Researcher: The binder covers an arginine-rich surface of helices, strands and loops on the ribonuclease P protein component from Chloroflexota.

The target sequence is MLRPRANAAPRAASDQLEKLARKEDFERVRREGARWRGKYCVLNAARAPAQADEPHGLQTRVGYITTRAIGSAVKRNRARRLLQEAMRHLSDSIAPGWDIVLIAQPSIIAESARMQQVQDDLLWLLNKAHLIRTAPIAK

The starting design, a 72-residue minibinder, is DPNDEFEAEARELLEEFLIARKNYVSVKRDGKASEEEFEEAKIYLDASMKFLYDIFNIPYKESDFERLLAAL

Modeller: All structures and binding effects here are computed, not measured. Each variant is built on the best design so far and compared with it.

Researcher: Does Asp30Ser in the binder tend to improve or spoil predicted binding?

Modeller: It spoils it badly. Asp30, in the loop after helix 1, forms a salt bridge with the target's Arg68. With serine, no reliable binding pose emerges, suggesting that this charge pair anchors the binder.

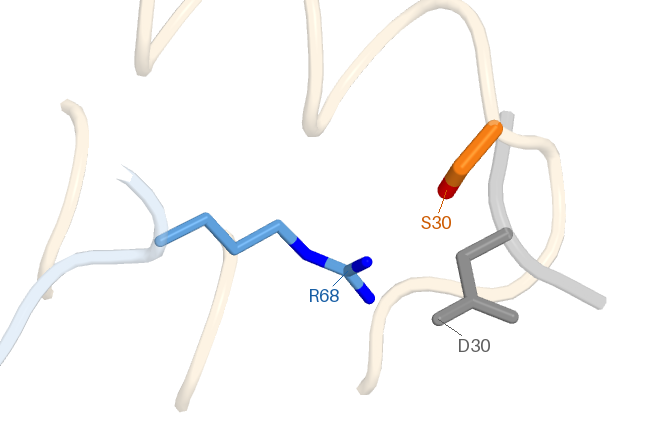
Asp30Ser near Arg68, with the old side chain gray, the new one orange and target residues blue. Throughout, dashed lines are the polar contacts of just the one model drawn; the discussion ignores those that don't recur across predictions.

Researcher: Is Glu37Asn/Phe51Lys expected to hurt binding?

Modeller: Yes, severely. In helix 2, Glu37 pairs with the target's Arg68 and Arg76, while Phe51 rests on its Arg35. The variant has no dependable pose. Lost salt bridges or a new positive charge could be responsible, but the two mutations can't be separated.

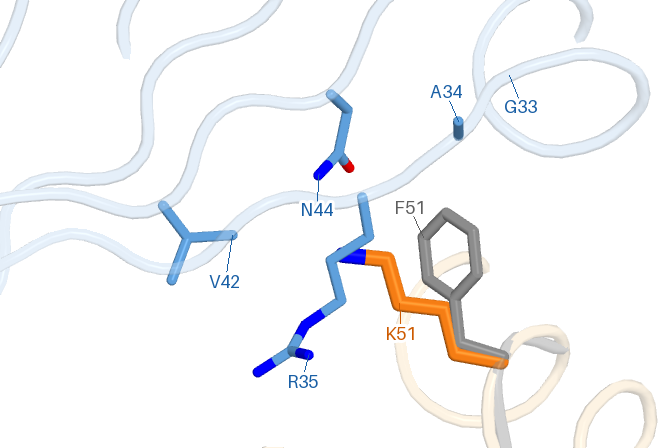
Phe51Lys laid onto the earlier pose, with target Ala34, Arg35 and Val42.

Researcher: Classify the predicted effect of Ser26Trp: enhancing, neutral or detrimental?

Modeller: Detrimental. Ser26, in helix 1, hydrogen-bonds to the target's Arg68. Tryptophan leaves the placement uncertain, perhaps because its ring is too bulky here.

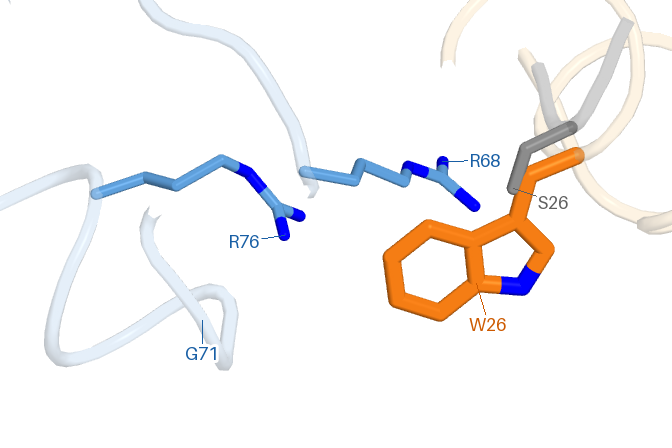
Ser26Trp with target Arg68, Gly71 and Arg76.

Researcher: Does Ile43Arg improve or spoil the modelled binding?

Modeller: It makes it far worse. Ile43, in helix 2, lies against the target's Lys23 and Phe26. Arginine yields no convincing complex, probably because it brings positive charge to a greasy contact beside a lysine.

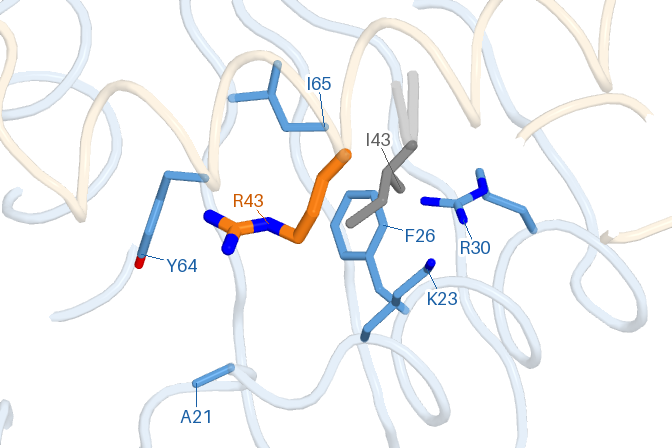
Ile43Arg with target Lys23, Phe26, Arg30 and Ile65.

Researcher: Would Glu12Phe hurt?

Modeller: Yes, predicted binding suffers. Glu12, in helix 1, leans on the target's Arg37. With phenylalanine the pose is unreliable; losing an acid near the strand arginines may matter in this arrangement.

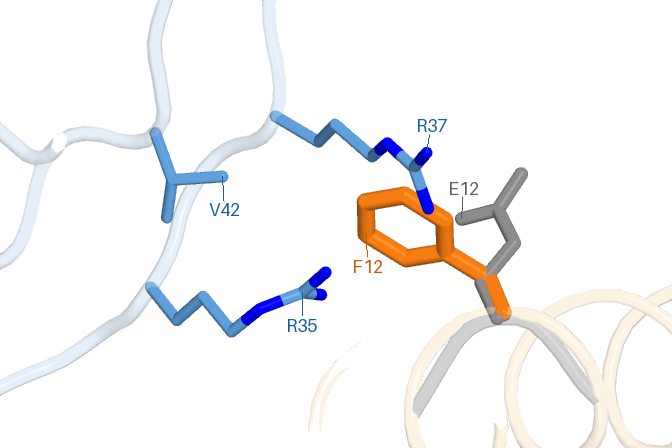
Glu12Phe laid onto the earlier pose, with target Arg35, Arg37 and Val42.

Researcher: How would you classify Ile43Lys?

Modeller: Strongly detrimental in the prediction. Isoleucine's contacts with the target's Lys23 and Phe26 again give way to an uncertain pose. Both basic replacements fare badly, suggesting this spot rejects positive charge.

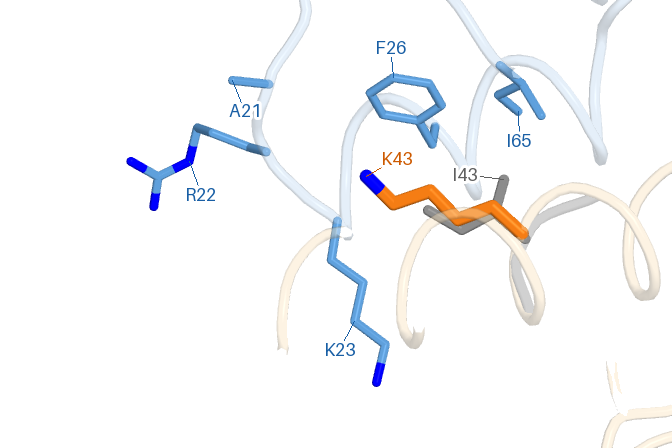
Ile43Lys laid onto the earlier pose, with target Lys23, Phe26 and Ile65.

Researcher: Does Ser26Glu/Tyr60Phe improve or spoil things?

Modeller: It improves predicted binding, and both mutations carry forward. Glu26 lies against the target's Arg68 where serine made a hydrogen bond. Position 60, in a binder loop, has no lasting target contact either way. An acid plausibly suits this basic surface, but neither mutation can be credited alone.

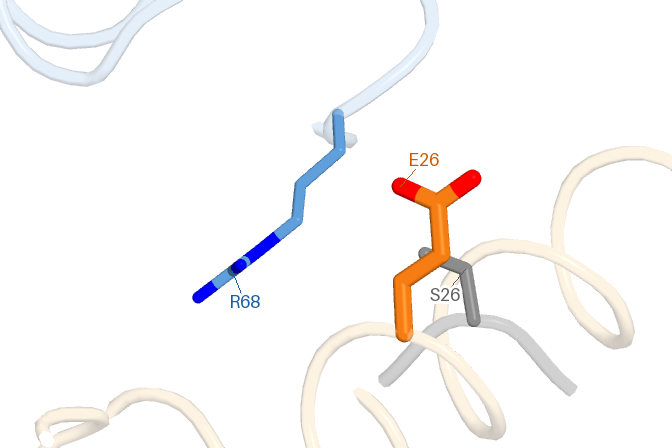
Ser26Glu with target Arg68.

Researcher: Does Asp46Ser hurt?

Modeller: No, it is predicted to help greatly, and it stays. Asp46, in helix 2, has a salt bridge with the target's Lys23 but sits near its Glu27. Serine instead hydrogen-bonds to target Arg30. The binder's Glu16 also gains a salt bridge with Arg37, and its Lys50 and Phe51 gain packing, though Ile43 leaves Lys23. Relieving the repulsion and adding the hydrogen bond probably outweigh the lost charge pair.

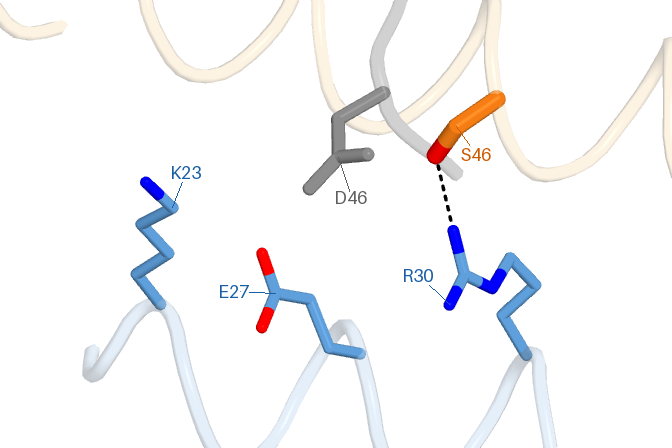
Asp46Ser with target Lys23, Glu27 and Arg30.

Researcher: Is Leu69Met enhancing, neutral or detrimental?

Modeller: Enhancing, by the prediction, so it joins the best design so far. Neither side chain at this helix 3 position touches the target consistently, so contacts don't explain the gain.

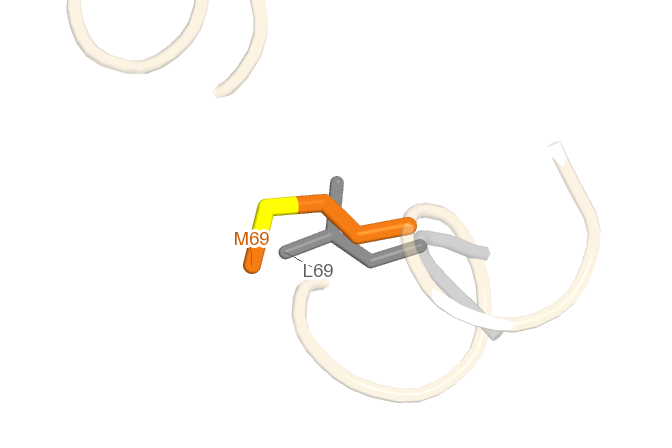
Leu69Met, with no target residue close enough to draw.

Researcher: Does Glu12Leu improve or spoil binding?

Modeller: Predicted binding falls sharply. Glu12 now bridges to the target's Arg35 and rests on Arg37; leucine keeps only the packing. The binder's Glu15 also loses a salt bridge with Arg37, and its Ile19 and Phe51 each lose a contact. The acid seems to steady this pose.

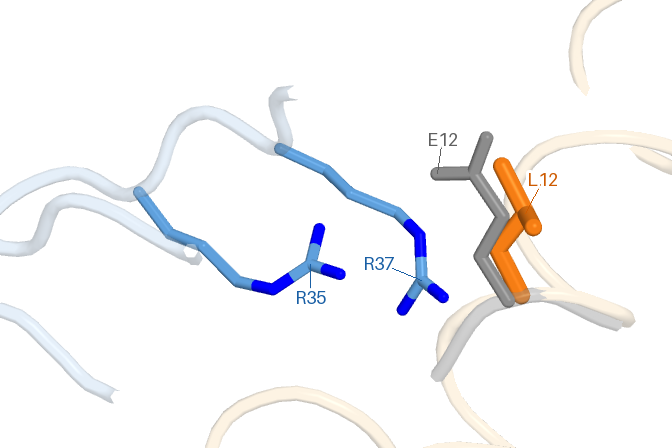
Glu12Leu with target Arg35 and Arg37.

Researcher: Is Asn23Tyr expected to hurt?

Modeller: No, it's essentially neutral and isn't kept. Asn23, in helix 1, touches the target's Thr67 and hydrogen-bonds to the Arg68 backbone. Tyrosine spreads over Thr67, Arg68 and Ala69, and the binder shifts. Broader packing may offset the lost bond.

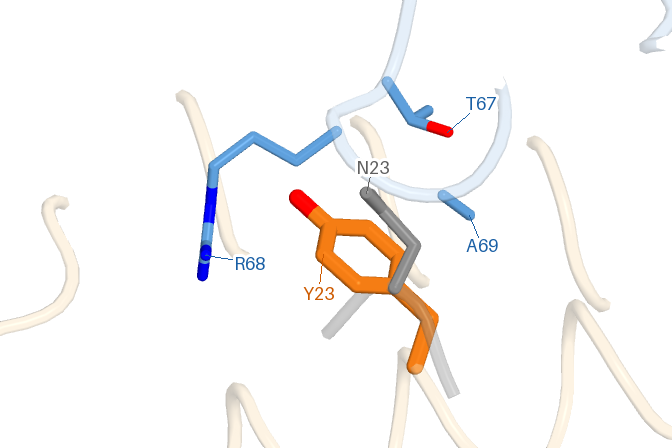
Asn23Tyr with target Thr67, Arg68 and Ala69.

Researcher: How does Glu16Lys classify?

Modeller: Neutral in the prediction, so Glu16 stays. This helix 1 acid pairs with the target's Arg35 and Arg37, whereas lysine hydrogen-bonds to its Gln105. The binder repositions and its Glu9 picks up Arg37, which may compensate.

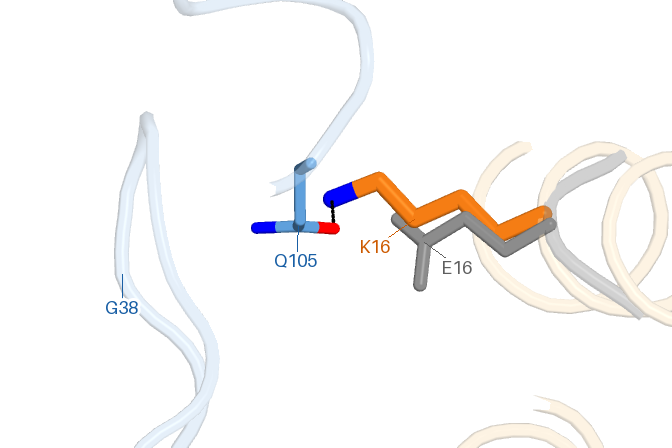
Glu16Lys with target Gly38 and Gln105, the old binder laid onto the new pose.

Researcher: Does Glu39Met improve or spoil the interaction?

Modeller: It improves it in the model and carries forward. Glu39, in helix 2, only grazes the target's Lys23. Methionine nestles against Lys23 and Phe26, whose carbon chain and ring likely suit a flexible hydrophobic partner. The pose also moves, with the binder's Glu12 and Leu13 leaving Arg35 and engaging Arg37.

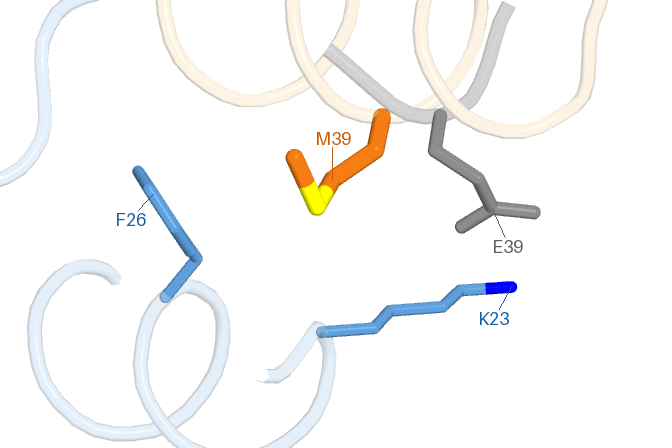
Glu39Met with target Lys23 and Phe26.

Researcher: Would Glu62Asp hurt?

Modeller: No, predicted binding is about the same, and Glu62 remains. Either acid at this helix 3 position pairs with the target's Arg30. Aspartate also comes near its Glu27, at no evident cost.

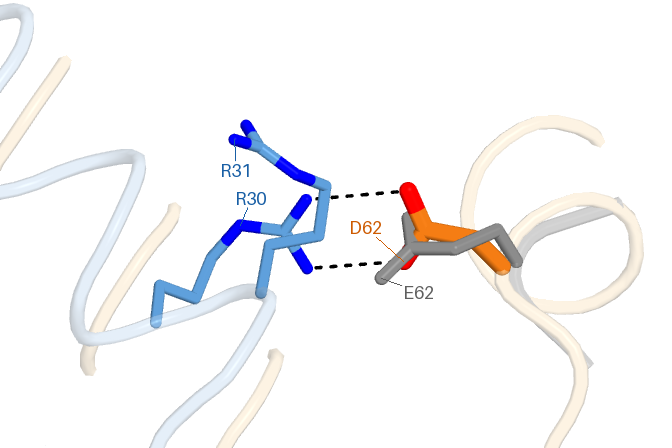
Glu62Asp with target Arg30 and Arg31.

Researcher: Enhancing, neutral or detrimental for Lys50Gln?

Modeller: Neutral, as modelled, so it isn't adopted. Lys50, in helix 2, hydrogen-bonds to the target's Arg30 backbone and lies along Arg35, despite sharing their charge. Glutamine removes that repulsion and hydrogen-bonds to Arg35, but the binder's Asp54 loses its Arg35 salt bridge and its Lys42 leaves Arg30. The effects may cancel.

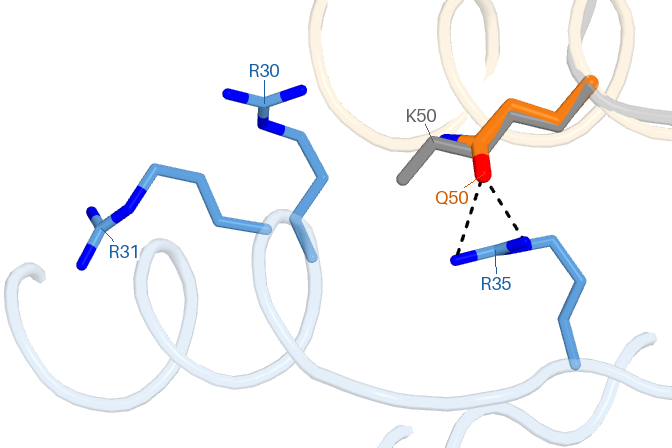
Lys50Gln with target Arg30, Arg31 and Arg35.

Researcher: On the best design so far, does Glu12Leu improve or spoil binding?

Modeller: It is predicted to do neither, so Glu12 stays. Leucine gives up the salt bridge with the target's Arg37 and makes no stable contact, but the binder's Glu9 takes over that pairing. The same mutation was very costly earlier, so the need for this acid seems to depend on the pose and on a neighbour stepping in.

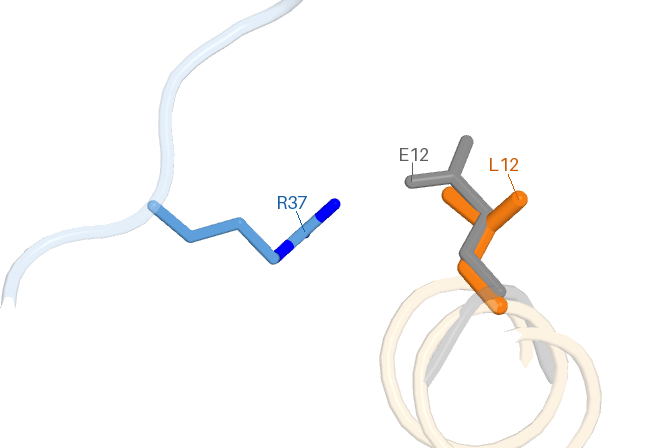
Glu12Leu with target Arg37.

Researcher: Which design is best overall?

Modeller: The one carrying Ser26Glu/Glu39Met/Asp46Ser/Tyr60Phe/Leu69Met. Its predicted binding is far better than the starting design's, with a confidently modelled interface.

Its sequence is DPNDEFEAEARELLEEFLIARKNYVEVKRDGKASEEEFMEAKIYLSASMKFLYDIFNIPFKESDFERLMAAL

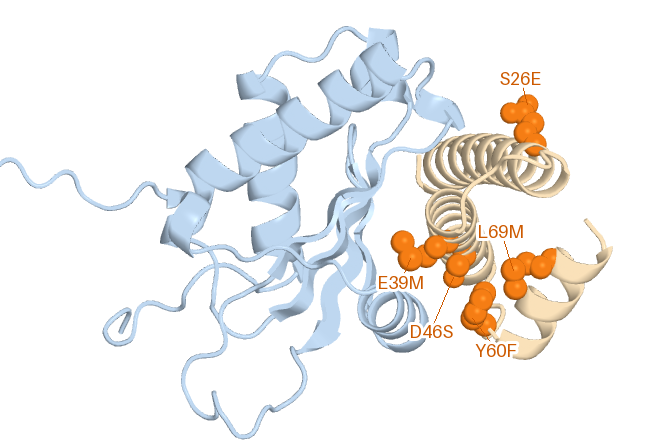
The final complex, target pale blue and binder pale orange, with side chains that differ from the start as orange spheres.

Researcher: What does this target want from a binder?

Modeller: The predictions favor hydrophobic contacts surrounded by acids that meet the target's arginines. The binder's Met39 and Ile43 cover target Phe26, Tyr44 lies on Thr67 and Ile103, and Phe51 sits against Arg35, Trp36, Arg37 and Val42. Among the binder's acids, Asp30 and Glu37 hold Arg68, Glu12 and Glu16 meet Arg37, Asp54 meets Arg35, and Glu62 meets Arg30. At binder position 46, near the target's Glu27 and Arg30, a small neutral hydrogen-bonding side chain is favored over aspartate.

Binder positions 16, 23, 50 and 62 each tolerate the one alternative tried. The predictions argue against positive charge at 43, tryptophan at 26, losing the acid at 30, combining Glu37Asn with Phe51Lys, and removing the acid at 12 unless another can take its place.